# Side-chain swaps in a minibinder against a viral A-type inclusion protein

The target is the viral A-type inclusion protein from Sphingobacteriaceae.

Target sequence: MKKIIFVAFIALVAAACTQQKNGTKDYKAVRDEVMKFHDVVMGDHSALVNNQMKLDTLLKNLSGLKIKFPDVDTAKEKQVIIAMVNDLSKAEDQMNDWMHKFEPDVTGKSNEVAVQYFQDERKKIEIIDSLYKQEIKLSDDYLSKFKK

Starting minibinder: PSEPEREVRAYIAELPEVIRRMAAAAPGSQRAKFHESYGRFLIDVSQNVLDNFPMDPGAEAELRRELERLRREHEEVTARLAEEYARMQ

Modelled complex:
């Protein structure tokens, strides 16, 4: 009698511990990670926009650039600037589209469904963050060539 | 239109829906926090472009008036939600 009760108690404790250890990511932790990436990209956004505007200014005054840098090939630089502005705009479009669609309220969804949703969204915002950093660096490097 | 004008118009076009979503969210909820932050971002970036990059003066005046109207709406909803949340505590 005493040994059977002891064995049953041990089995219940072991099952509870196994369930707890194998069970669950908390969707709130994954959501916090997504929000952290969102905040990082938002902090970088003004650099991206400022570089778009600086490139547009160069594009609108290539004759002035030629005066300051007489050896520049303005036809070549025009095409480079257009491509950079397009790439910066595409990065911004991805972020704006993501922010428009993102849903942080998962009321009525199971923890497992919510975890999967926020994991998928984390991957998307991580890609956008990488794209922002890349395009800001490329445009910073390019703009630095024309500082006098 | 210039690139600064196009960018500000795009941000301003987003703001009414962001404010509407914020206003519909439960006080203190993550949805309320997300849309408050998104709206503040759109307002701040628009103000930065208007202040630092030239555009057509008529367009600039129009966009500054619209941005200020939307800033006031965002602030009013933010204040209401904060007051309602405080009462729930």

All structures and binding effects described here are computed predictions, not experimental measurements.

## 1. R31Y

The starting design serves as the baseline. Its R31, on helix 2, forms a salt bridge with target E103, and this step swaps the arginine for tyrosine.

The R31Y variant is predicted to bind less avidly than the baseline and is set aside. Tyrosine rests against target P104, but the salt bridge is gone. The ring contact probably cannot make up for the lost charge pair.

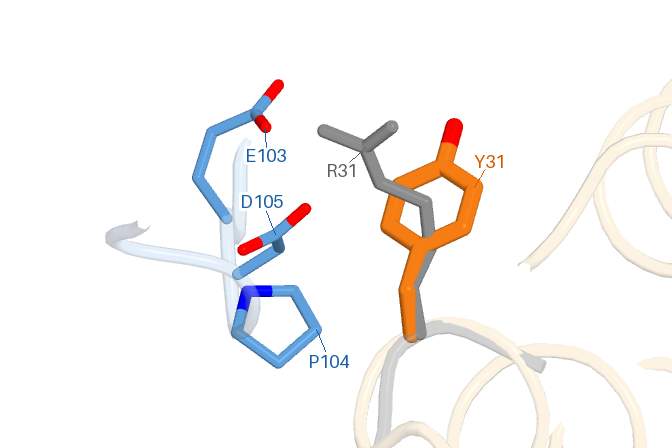
R31Y beside target E103, P104 and D105, with the old side chain gray, the new one orange and target residues blue. Throughout, dashed lines are the polar contacts of just the one model drawn; some don't hold up in repeat predictions, and the text doesn't count them.

## 2. R31M

Binder R31, the partner of target E103, now becomes methionine, which is long and flexible but uncharged.

Following R31M, the modelled complex shows impaired binding, so arginine stays. Methionine only grazes target E103 and D105. Two differently shaped neutral residues both fall short, suggesting that this acidic loop favors a positive charge.

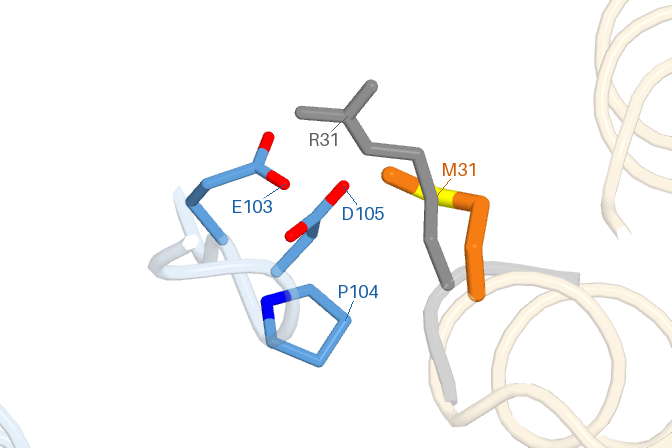
R31M with target E103, P104 and D105.

## 3. E17D

Binder E17, on helix 1, makes marginal contact with target H100. Aspartate keeps its charge on a side chain one carbon shorter.

As a result of E17D, predicted affinity is neither gained nor lost, and the baseline stands. D17 touches target H100 just as lightly, so neither acid seems to contribute much.

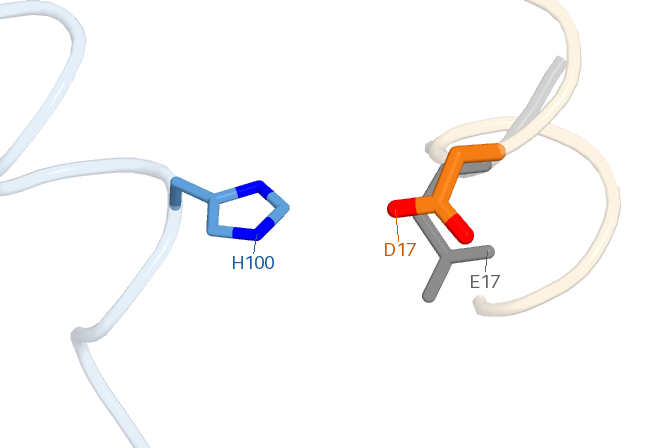
E17D with target H100.

## 4. Y38W

Binder Y38, on helix 2, lies against target M99. This step substitutes the larger, two-ring side chain of tryptophan.

Should Y38W be made, recognition of the target is expected to improve greatly, and this variant becomes the baseline. W38 keeps the contact with target M99 and also reaches H100. The broader indole probably covers more of this helix surface, shielding the methionine from water while meeting the histidine next to it.

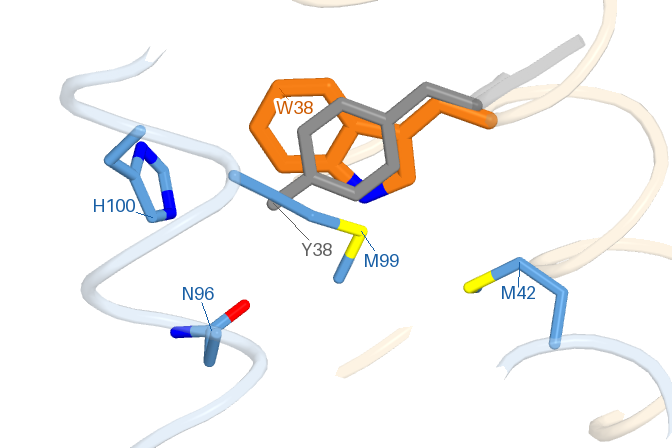
Y38W among target M42, N96, M99 and H100.

## 5. F41N

Binder F41, one turn along helix 2, sits against target M42 and H45. The swap replaces its nonpolar ring with asparagine's small, polar amide.

The F41N variant is predicted to bind more avidly than the baseline, and the swap is carried forward with Y38W. N41 still touches both target residues and adds hydrogen bonds to H45 and the backbone of M42. Binder Y11 now lies against target H45, and binder V45 against H45 and S46, although binder F34 loses touch with target P104. The gain plausibly comes from well-placed hydrogen bonds and from a smaller side chain letting its neighbors settle closer.

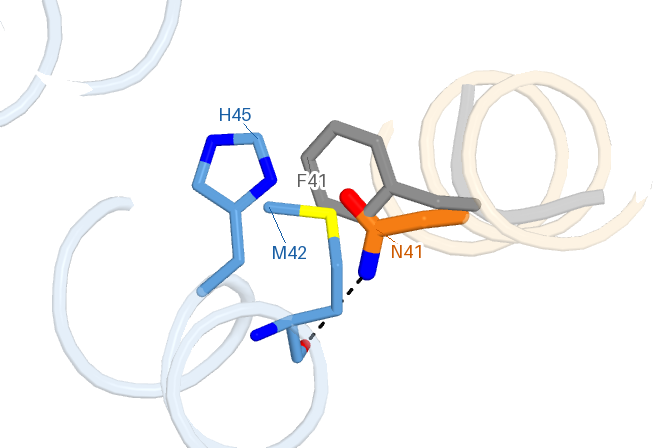
F41N with target M42 and H45.

## 6. S37N

Binder S37, on helix 2, skims target H38, D39 and M42. Asparagine extends a polar group farther from the helix.

Following S37N, the complex shows essentially unchanged computed binding, and serine is retained. N37 forms a hydrogen bond to target D39. Such a bond may only replace those that both groups would otherwise make with water.

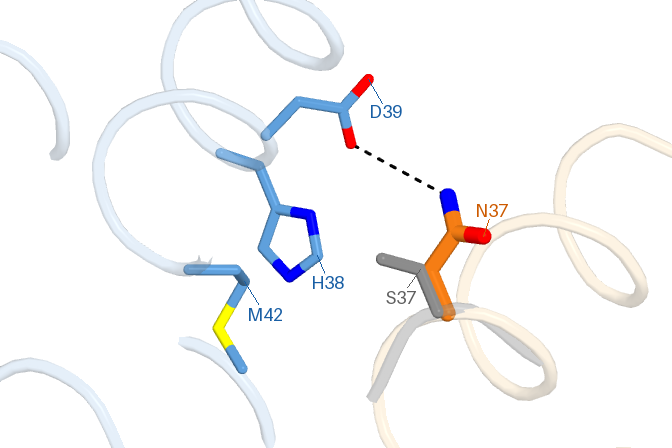
S37N near target H38, D39 and M42.

## 7. F53W

F53, in a binder loop, leans on target N50, M53 and K54. This step enlarges it to tryptophan.

F53W brings no clear gain or loss in predicted affinity and is not adopted. W53 holds on to target M53 and K54 but gives up N50, while binder R21 gains a hydrogen bond to the backbone of target H100. The larger ring appears to rearrange contacts without improving the overall fit.

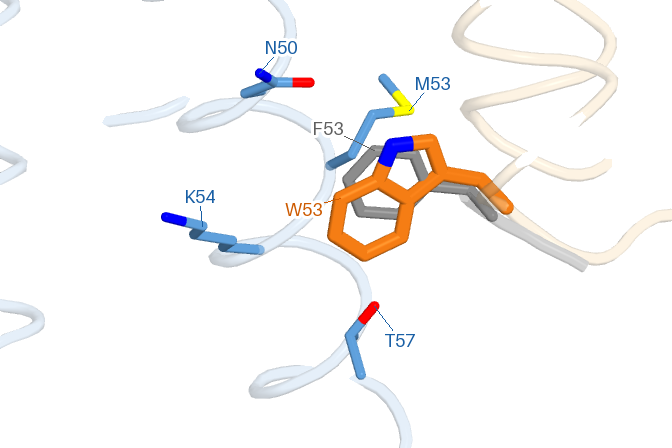
F53W with target N50, M53, K54 and T57.

## 8. F34S

Binder F34, on helix 2, nestles among target M35, H38, W98, M99 and F102. Serine puts a small hydroxyl group in place of its ring.

Should F34S be made, recognition is expected to deteriorate sharply, so the baseline holds. S34 only brushes target M35, H38 and M99, and binder R31 no longer rests against target P104 and D105. The likely cause is that a largely hydrophobic pocket is left unfilled.

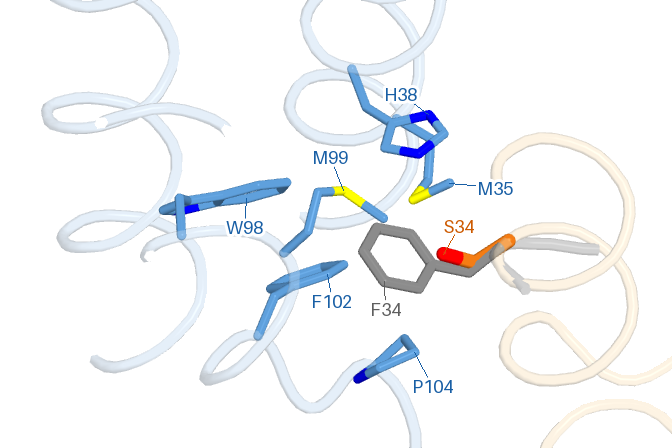
F34S among target M35, H38, W98, M99, F102 and P104.

## 9. F34D

Binder F34, in the same methionine-rich and aromatic pocket, is next swapped for the short, negatively charged aspartate.

The F34D variant is predicted to bind far less avidly than the baseline and is dropped. D34 hardly reaches target H38 and M99. Binder R31 also loses contact with target P104, and binder W38 with target H100. The missing ring is again the probable cause, perhaps compounded by placing a charge near nonpolar groups.

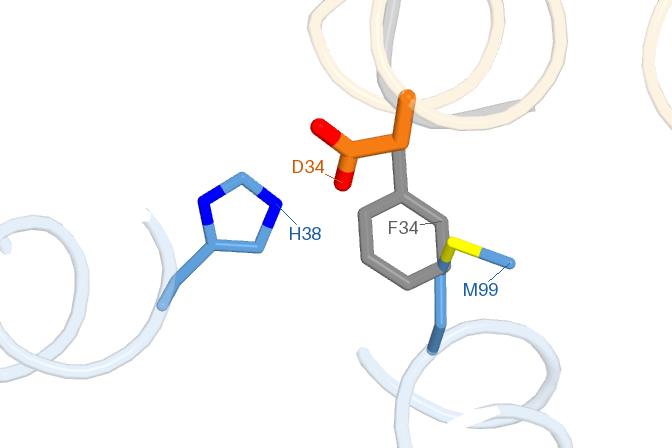
F34D with target H38 and M99, the old binder overlaid on the new pose.

## 10. F34A

This step trims binder F34, which spans the target pocket from M35 to F102, to the nonpolar methyl group of alanine.

Following F34A, the modelled complex shows severely impaired binding, and phenylalanine remains. The binder sits differently on the target, with A34 against target N96 and M99. Small polar, charged and nonpolar replacements all fare badly, which points to the size and shape of the ring as what the pocket needs.

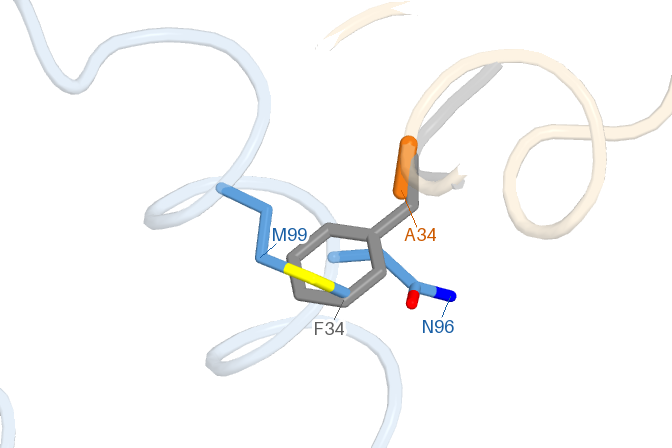
F34A with target N96 and M99, the old binder overlaid on the new pose.

## 11. W38K

Binder W38 covers target M99 and H100. Lysine exchanges its flat rings for a flexible chain with a charged tip.

As a result of W38K, much predicted affinity is lost, so tryptophan is kept. K38 finds no lasting partner on the target. Binder N41 loses its hydrogen bond to the backbone of target M42, and binder R31 its contact with target P104. Binder E3 is no longer close to the like-charged target D56, but any relief is apparently outweighed. An aromatic face at position 38 probably helps seat the surrounding interface.

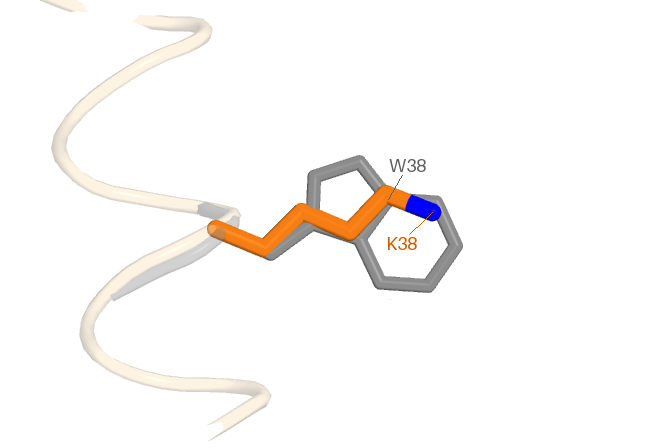
W38K with the old binder overlaid on the new pose and no target residue near enough to draw.

## 12. K33W

Binder K33, on helix 2, has only glancing contact with target M35. Here it becomes tryptophan.

Should K33W be made, recognition is expected to continue largely unaltered, and lysine stays. W33 lies against target M35 and D39, but binder R31 stops resting on target P104 and D105. The gains and losses may cancel, which is why a swap is best judged across the whole interface.

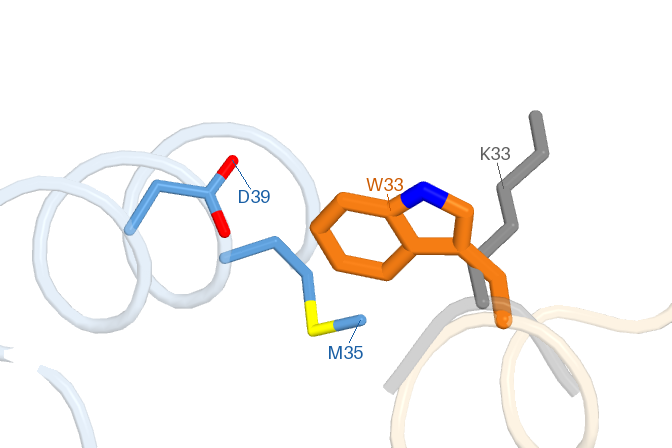
K33W with target M35 and D39.

## 13. Q30H

Binder Q30, on helix 2, touches the target's own R31. Histidine introduces a ring that can donate and accept hydrogen bonds.

The Q30H variant is predicted to bind about as well as the baseline and is not carried forward. H30 forms hydrogen bonds to target R31 and D32 and sits against target R31, M35 and P104. These richer contacts do not explain the flat outcome.

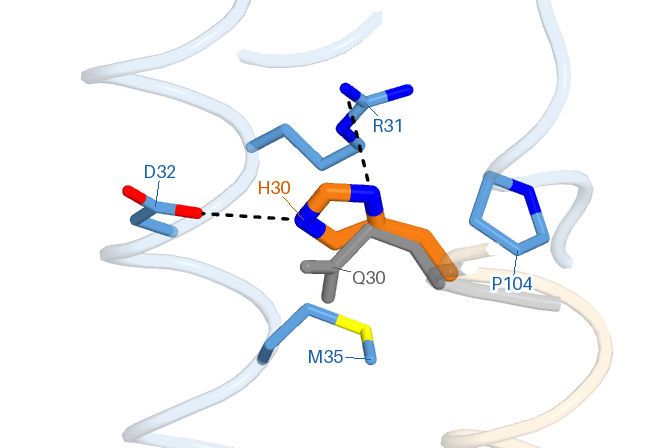
Q30H among target R31, D32, M35 and P104.

## 14. Q30A

Binder Q30, beside target R31, is now cut back to alanine, removing its amide.

Following Q30A, computed binding is essentially unchanged, and the baseline stands. A30 still touches target R31, and binder F34 regains contact with target P104. The glutamine amide appears to be dispensable.

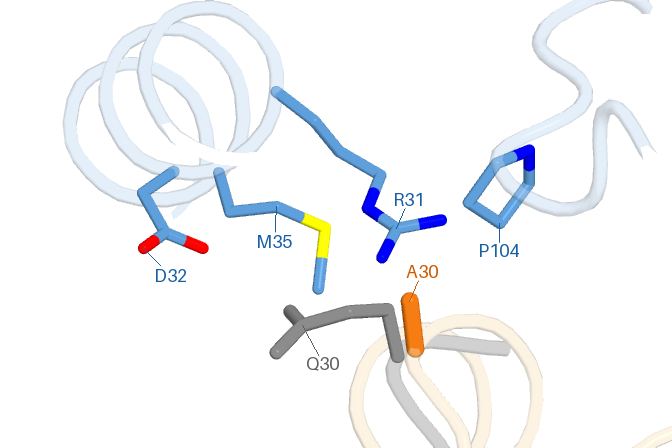
Q30A among target R31, D32, M35 and P104.

## 15. Q30N

This swap keeps the amide of binder Q30, the neighbor of target R31, but shortens its tether by one carbon.

With Q30N, predicted affinity neither rises nor falls appreciably, so glutamine remains. N30 preserves the contact with target R31. Since histidine, alanine and asparagine all match glutamine, the position seems to tolerate varied size and polarity.

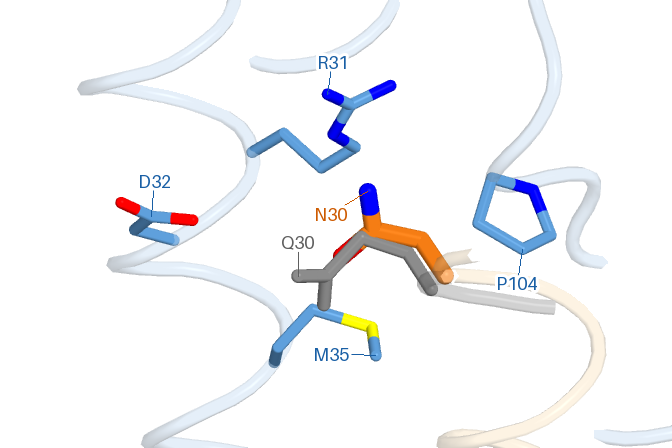
Q30N among target R31, D32, M35 and P104.

## 16. Y11F

Binder Y11, on helix 1, rests on target H45 and forms a hydrogen bond to target E92. Phenylalanine keeps the ring and removes the hydroxyl.

Should Y11F be made, recognition is expected to stay much the same, and tyrosine is retained. F11 lacks the hydrogen bond but contacts target H45, V49 and E92. Either the bond is worth little or the added packing offsets its loss.

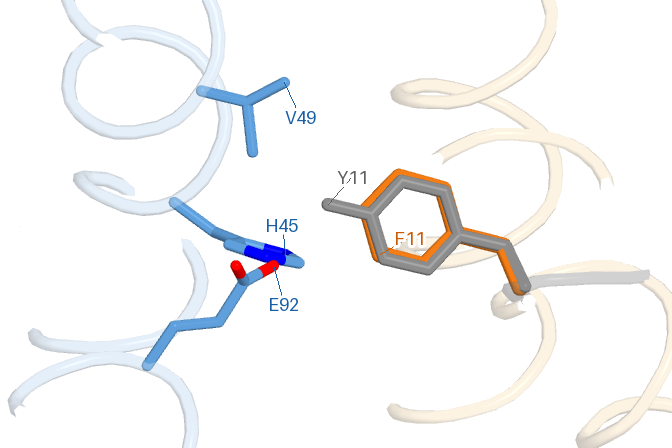
Y11F with target H45, V49 and E92.

## What the predictions favor

The best design overall is Y38W/F41N. It is predicted to bind far better than the starting design, and its interface is modelled with confidence.

Final sequence: PSEPEREVRAYIAELPEVIRRMAAAAPGSQRAKFHESWGRNLIDVSQNVLDNFPMDPGAEAELRRELERLRREHEEVTARLAEEYARMQ

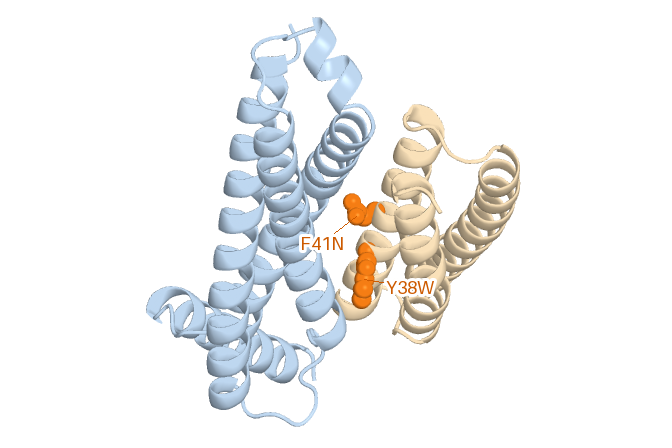
The whole final complex, with the target pale blue, the binder pale orange and the Y38W/F41N side chains as orange spheres.

The predictions favor an interface carried by binder helix 2. Position 34 wants a bulky hydrophobic ring such as phenylalanine among target M35, H38, W98, M99 and F102. Position 38 wants a broad aromatic face against target M99 and H100, with tryptophan preferred to tyrosine. At 41, a compact asparagine that hydrogen-bonds to target H45 and the M42 backbone outdoes phenylalanine. At 31, arginine supplies a positive charge that pairs with target E103 and D105 in the final model.

Binder positions 11, 17, 30, 33, 37 and 53 accept the swaps tried with little predicted effect, even when new contacts form. The changes to avoid, according to the models, are a small residue at 34, lysine in place of the aromatic at 38, and loss of the positive charge at 31.